Scientist: The target is a DUF6915 domain-containing protein: MSHPYHHAQSSARKYGGVPEDYLEIHSWFDGSKSQMANFRHRALRHHAFGIFEMEALFGTTLVNSAGKAIPTRFIGEQHVREDCGGIIPSAQDWLRGIPSKPWMNVGRLADDIVRVPMGEAPDLSVETWRAAVAACETTLGHRDWADRIETMLTGQSAPISY

The starting minibinder is: SVTLFILNIPVDEESDESEEELYAKAAKPTARFFLLIEQKIAKIKDPEKREEKLDEAEELLDEIEEKLESGDYNMTYELEIDDD

Colleague: All structures and binding effects discussed here are computed, not measured.

Scientist: The first mutant changes binder arginine 32 to tryptophan. In helix 1, the arginine rests against target Val116 and Pro122. What happens?

Colleague: The modelled interface is about the same, so the starting design remains the baseline. Trp32 keeps both contacts and reaches target Trp129, apparently without net benefit.

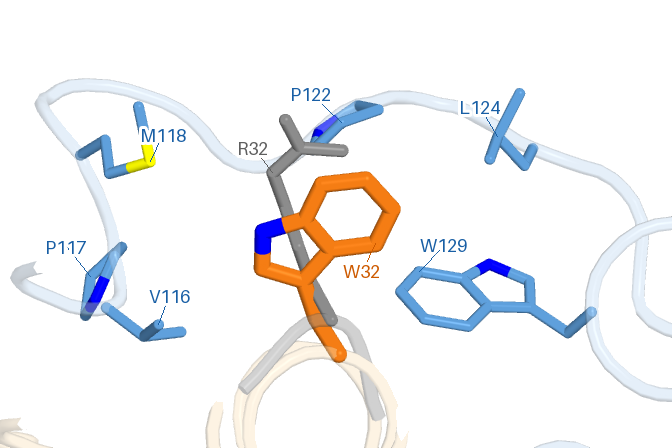
Arginine 32 to tryptophan, with the old side chain gray, the new one orange, and target residues including Val116, Pro122 and Trp129 blue. In every panel, a dashed line is a polar contact in that particular model; the description keeps to bonds found in a majority of the models.

Scientist: What about arginine 32 to glutamate, aspartate 62 to isoleucine and isoleucine 64 to threonine? In helix 2, Asp62 forms a salt bridge with target Arg148, while Ile64 grazes target Met152.

Colleague: Again the modelled interface holds level, and the baseline stays. Glu32 touches target Val116 and Trp129, Thr64 remains peripheral, and Ile62 gives up the bridge, which seems dispensable in this combination.

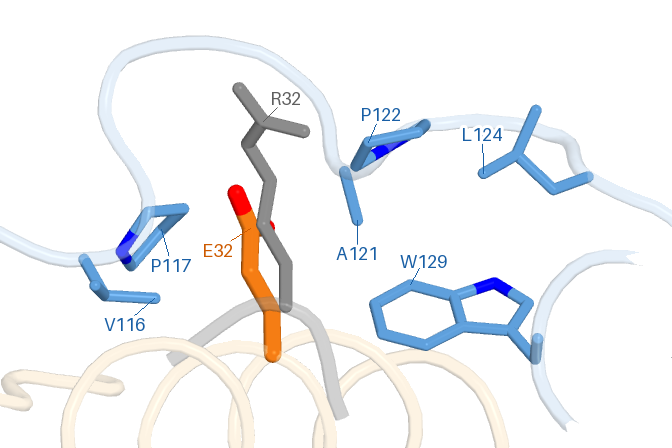
Arginine 32 to glutamate, beside target Val116, Pro122 and Trp129.

Scientist: Take phenylalanine 33 to serine, alanine 42 to leucine and leucine 61 to glutamine. On the target, Phe33 meets Val116, Ala42 meets Thr139, and Leu61 meets Trp145 and Arg148.

Colleague: The modelled interface deteriorates sharply, and the binder cannot be placed reliably. Making two hydrophobic contact residues polar is a plausible cause, though no edit can be blamed individually.

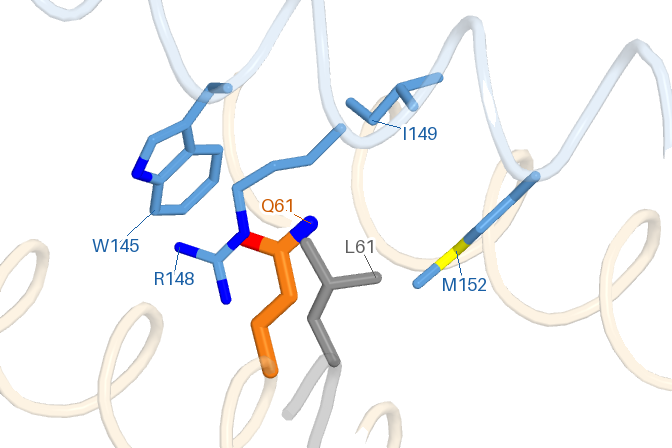
Leucine 61 to glutamine, near target Trp145 and Arg148.

Scientist: And leucine 4 to valine, alanine 31 to methionine and alanine 57 to valine? Leu4, in strand 1, pairs its backbone with target Asp112 and Val114. The alanines touch target Leu153 and Trp145, respectively.

Colleague: Together they make the modelled interface deteriorate, leaving the binding geometry uncertain. Perhaps the alanines sit where larger side chains cannot fit.

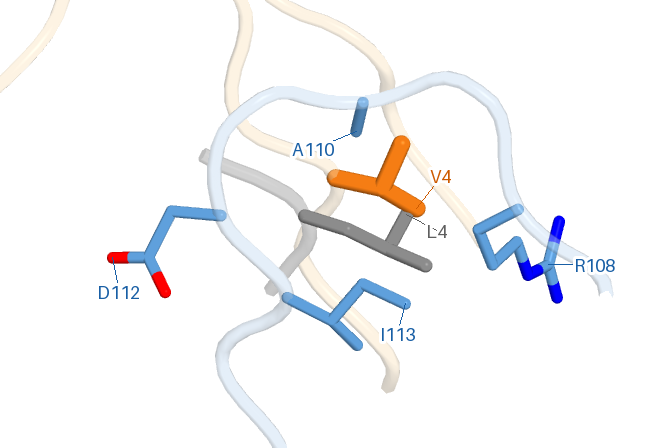
Leucine 4 to valine, near target Asp112 and Ile113.

Scientist: What does leucine 4 to asparagine do alone, at that same strand position?

Colleague: It leaves the modelled interface essentially unchanged and is not kept. Asn4 makes the same backbone hydrogen bonds, which probably matter more here than the side chain.

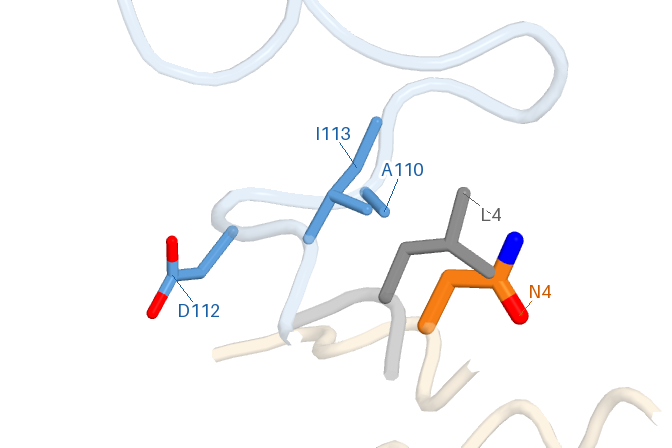
Leucine 4 to asparagine, beside target Ala110, Asp112 and Ile113.

Scientist: Consider valine 2 to asparagine, glutamate 51 to valine and leucine 68 to valine. Val2 touches target Ala110 and hydrogen-bonds through its backbone to Asp111 and Asp112. Glu51 pairs with target Arg143, and Leu68 contacts target Met152.

Colleague: The modelled interface neither improves nor deteriorates, so the baseline stands. Asn2 preserves the strand contacts, while neither new valine holds onto the target, suggesting that the two lost contacts contribute little.

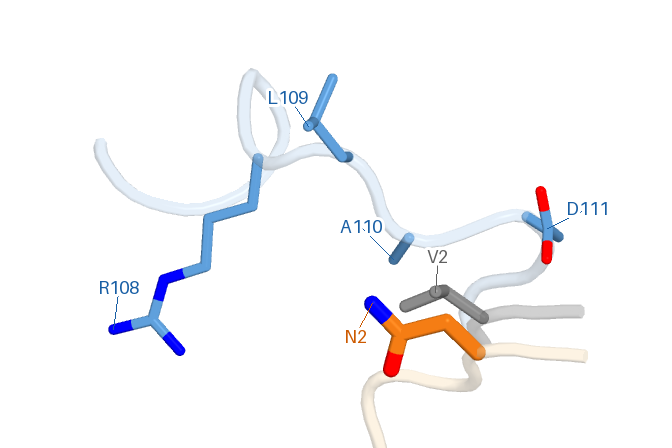
Valine 2 to asparagine, next to target Ala110 and Asp111.

Scientist: How about proline 29 to serine? This helix 1 proline only brushes target Val116.

Colleague: The modelled interface improves, and this mutant becomes the baseline. Ser29 hydrogen-bonds to the backbone of target Pro117, and binder Asn8 gains backbone pairing with target Val116 and Met118. A small hydroxyl probably suits the loop's exposed backbone, and removing proline may also relax the helix.

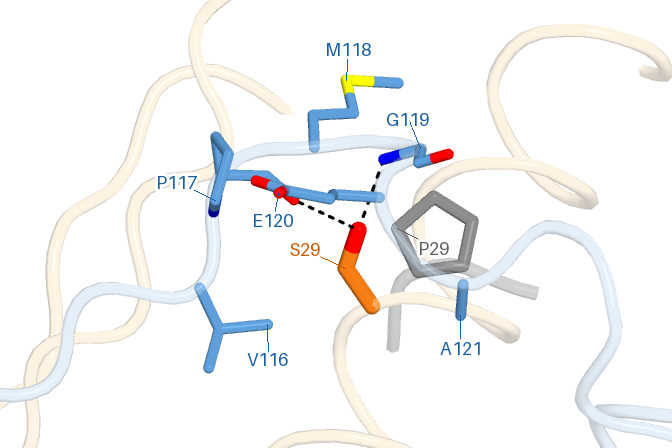
Proline 29 to serine, beside target Val116, Pro117 and Met118.

Scientist: Next come valine 2 to lysine, asparagine 8 to glutamate and arginine 32 to tryptophan. Val2 and Asn8 pair with the target's backbone, and Arg32 now touches target Val116 and Ala121.

Colleague: With these the modelled interface improves, and all three enter the baseline. Lys2 keeps valine's contacts, Glu8 adds a salt bridge to target Arg115, and Trp32 spreads across target Val116, Glu120, Ala121, Pro122 and Trp129. Tryptophan alone was neutral earlier, so it may need Ser29, or the other edits may supply the gain.

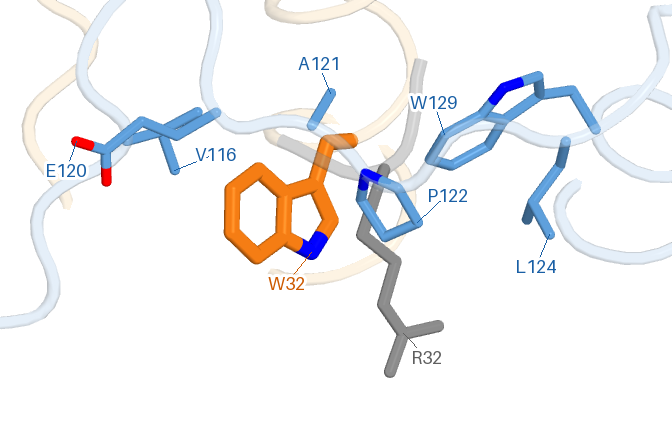
Arginine 32 to tryptophan, among target Val116, Ala121, Pro122 and Trp129.

Scientist: Then what of glutamate 8 to arginine, reversing the charge that faces target Arg115?

Colleague: There is little change in the modelled interface, and Glu8 stays. Arg8 loses the bridge and the backbone bond to target Met118 but still pairs with target Val116. The bridge therefore seems inessential.

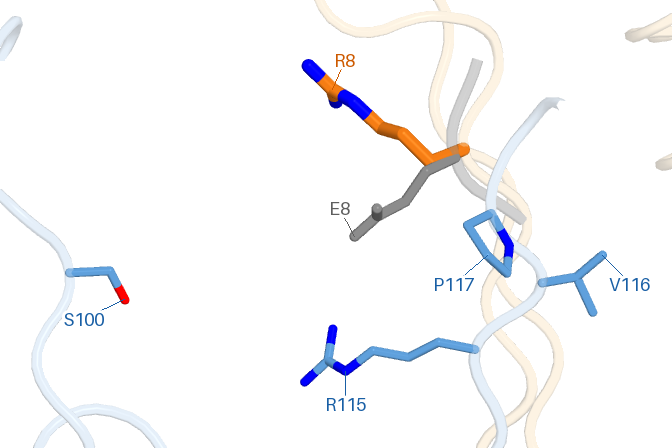
Glutamate 8 to arginine, near target Arg115 and Val116.

Scientist: And glutamate 80 to glutamine? From strand 2, Glu80 just skims target Arg108 and Ala110.

Colleague: The modelled interface comes out much the same, so the edit is left behind. Gln80 skims those residues and target Asn105, probably too lightly for its charge to matter.

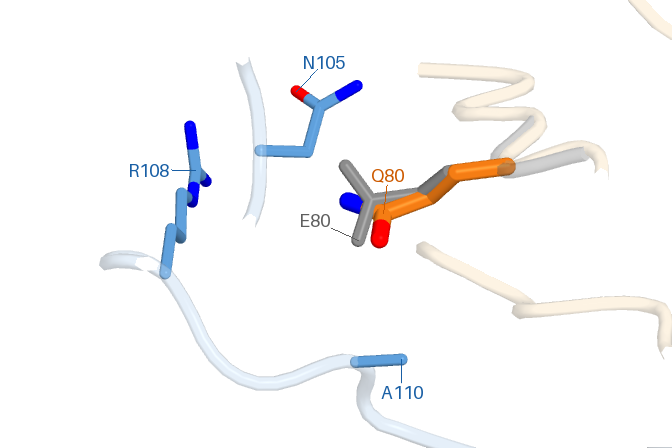
Glutamate 80 to glutamine, with the old binder overlaid on the new pose, near target Asn105, Arg108 and Ala110.

Scientist: What follows from leucine 61 to tryptophan? Leu61 lies against target Trp145 and Arg148.

Colleague: The modelled interface deteriorates, even though Trp61 keeps both contacts and adds target Ile149 and Met152. Binder Ala31 loses target Trp129, and binder Glu38 loses target Val133, so the bulky ring may disturb the fit of the neighbouring helix.

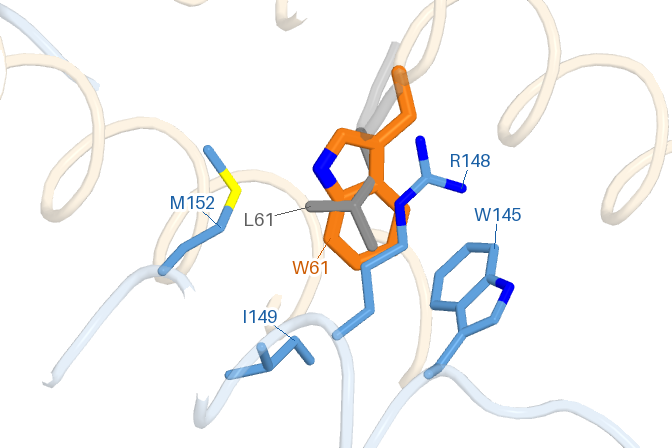
Leucine 61 to tryptophan, against target Trp145, Arg148, Ile149 and Met152.

Scientist: Now take leucine 4 to asparagine, tyrosine 23 to glutamine and glutamate 38 to aspartate. On the target, Leu4 touches Arg108, Tyr23 touches Ser157, and Glu38 reaches Val133, Cys136, Leu140 and Trp145.

Colleague: Here the modelled interface deteriorates. Asn4 stays paired, Gln23 bonds to the backbone of target Met152, and Asp38 retains only Leu140 of those four partners. Since Asn4 was tolerated before, the shorter reach at 38 or the lost ring at 23 is the likelier cause.

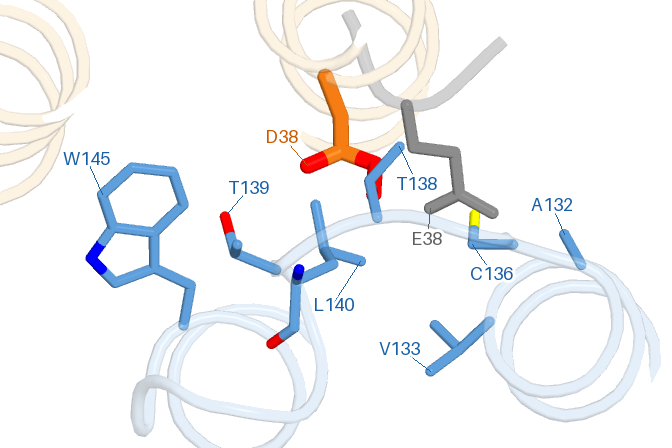
Glutamate 38 to aspartate, near target Val133, Cys136, Leu140 and Trp145.

Scientist: How do tryptophan 32 to alanine, glutamate 51 to tyrosine and aspartate 62 to alanine fare? Trp32 covers the target patch around Pro122, and the acids pair with target Arg143 and Arg148.

Colleague: This mutant's modelled interface deteriorates. Both alanines make only glancing contact, and Tyr51 finds no lasting partner. Each bridge was lost before without harm, which points toward the missing ring, although losing both together could also matter.

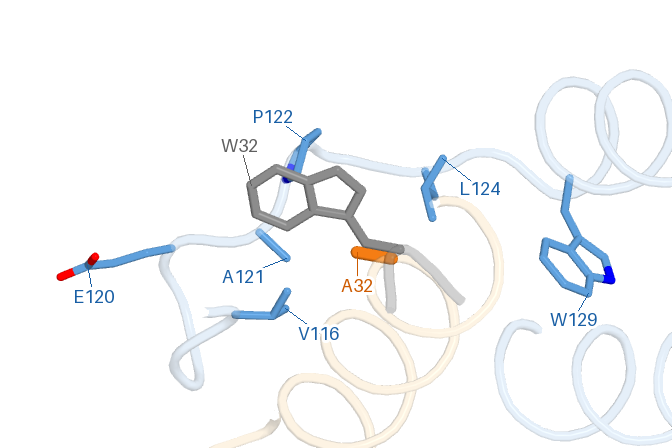
Tryptophan 32 to alanine, beside target Val116, Pro122 and Trp129.

Scientist: What about just alanine 42 to serine, where the alanine touches target Thr139?

Colleague: That makes the modelled interface deteriorate. Ser42 still touches Thr139, while distant binder contacts with target Met118 fall away. The local contacts do not explain the result.

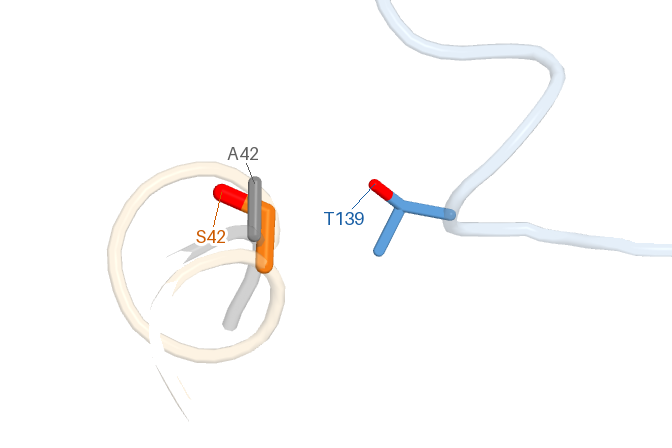
Alanine 42 to serine, next to target Thr139.

Scientist: Suppose the edits are lysine 25 to phenylalanine, threonine 30 to phenylalanine and alanine 42 to asparagine. Lys25 lies along target Met118 and Gly119, Thr30 against target Met152, and Ala42 against target Thr139.

Colleague: The modelled interface deteriorates. All three replacements make only faint contact despite their size, so these sites may not offer pockets for the new side chains to fill.

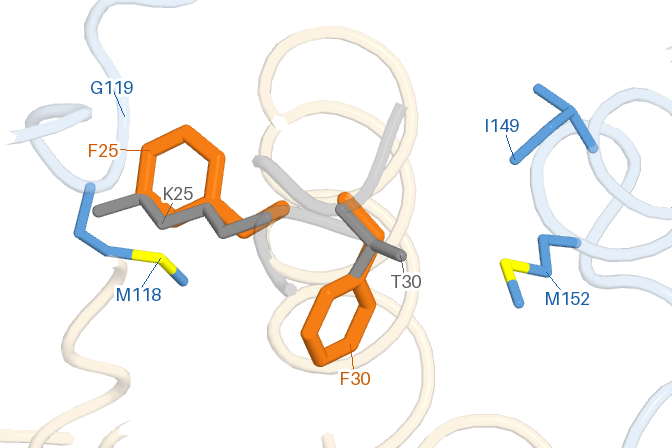
Lysine 25 and threonine 30 to phenylalanine, near target Met118, Gly119 and Met152.

Scientist: And proline 10 to asparagine, glutamate 38 to methionine and glutamate 58 to aspartate? Pro10, in a loop, touches target Met118, and Glu38 sits among target Val133, Cys136, Leu140 and Trp145. Glu58 bridges target Arg143 and Arg148, touches Trp145 and lies near the like-charged Asp144.

Colleague: The modelled interface improves, and the baseline takes all three. Met38 keeps the same neighbours, whose hydrophobic surface probably suits it better than a carboxylate. Asp58 loses target Arg143, keeps its other neighbours and adds a hydrogen bond to Trp145, while Asn10 largely lets go of target Met118. No edit's share is isolated.

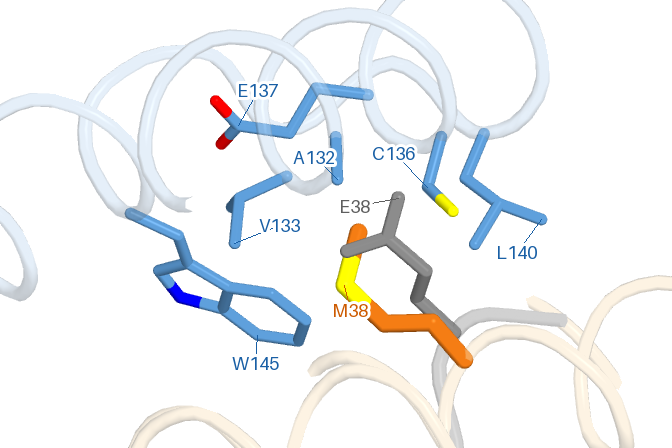
Glutamate 38 to methionine, among target Val133, Cys136, Leu140 and Trp145.

Scientist: Consider phenylalanine 5 to methionine, tyrosine 23 to valine and lysine 28 to arginine. On the target, Phe5 contacts Val114, Tyr23 contacts Met152 and Gly155, and Lys28 grazes Ala121 and Leu153.

Colleague: In combination, they make the modelled interface deteriorate. Met5 keeps its contact and Arg28 stays marginal, but Val23 no longer steadily reaches the target. Losing tyrosine's long, flat side chain is the likeliest explanation.

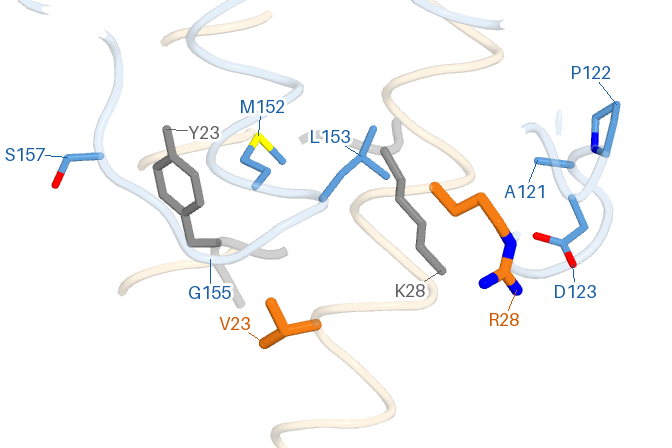
Lysine 28 to arginine and tyrosine 23 to valine, near target Ala121, Met152 and Gly155.

Scientist: What happens with glutamate 8 to aspartate, serine 29 to alanine and tryptophan 32 to arginine? Glu8 pairs with target Arg115, Ser29 bonds to the target backbone at Pro117, Gly119 and Glu120, and Trp32 covers target Val116, Ala121, Pro122 and Trp129.

Colleague: The modelled interface deteriorates. Asp8 keeps its backbone pairing but loses the bridge, Ala29 loses the hydrogen bonds, and Arg32 retains only target Val116. Position 8 tolerated losing its bridge earlier, so the edits at 29 and 32 seem more responsible.

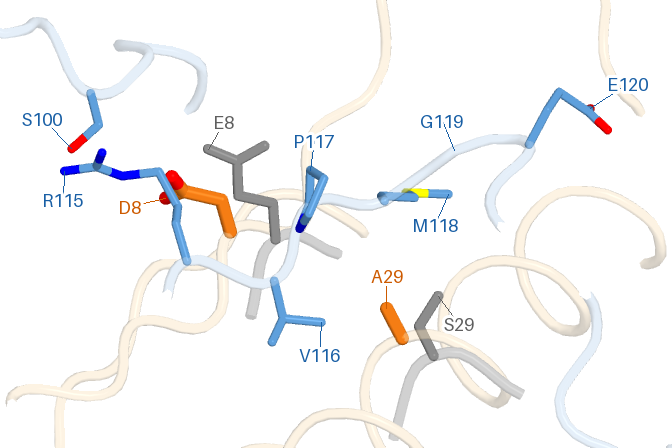
Glutamate 8 to aspartate and serine 29 to alanine, beside target Arg115, Pro117 and Gly119.

Scientist: Which design is best overall?

Colleague: The baseline carrying Lys2, Glu8, Asn10, Ser29, Trp32, Met38 and Asp58. Its modelled interface is confidently predicted and improves greatly on the start: SKTLFILEINVDEESDESEEELYAKAAKSTAWFFLLIMQKIAKIKDPEKREEKLDEADELLDEIEEKLESGDYNMTYELEIDDD

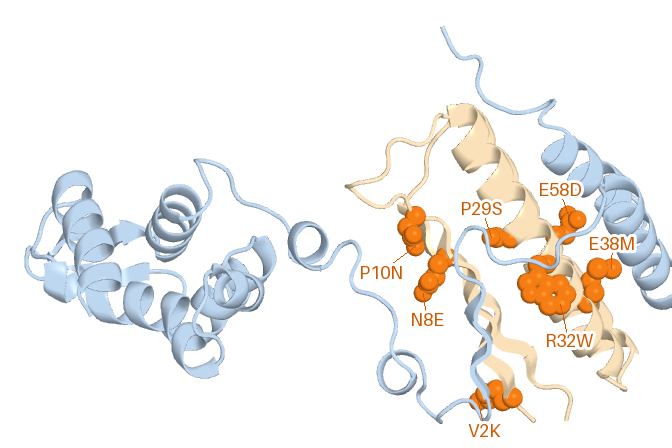
The final complex, with the target pale blue, the binder pale orange, and side chains that differ from the start as orange spheres.

Scientist: So what does this target want from a binder?

Colleague: The predictions favor a binder strand, residues 2 to 8, paired with the target backbone from Asp111 to Met118, with some side-chain freedom at 2, 4 and 8. In helix 1, they favor a small hydrogen-bonding residue at 29 for the target's Pro117 loop. Combined edits also suggest an aromatic at 23 near target Met152, a broad ring at 32 by target Pro122 and Trp129, and a long hydrophobic side chain at 38 by target Val133 and Leu140. Binder Phe34, Leu54, Ala57 and Leu61 surround target Trp145, while acids at 58, 62 and 65 meet target Arg148, though individual salt bridges often appear expendable.

They disfavor tryptophan at 61 and serine at 42 and, less certainly, enlarging binder Ala31 and Ala57, placing rings at 25 and 30, or making Phe33 and Leu61 polar. Extra contacts alone do not guarantee better predicted binding.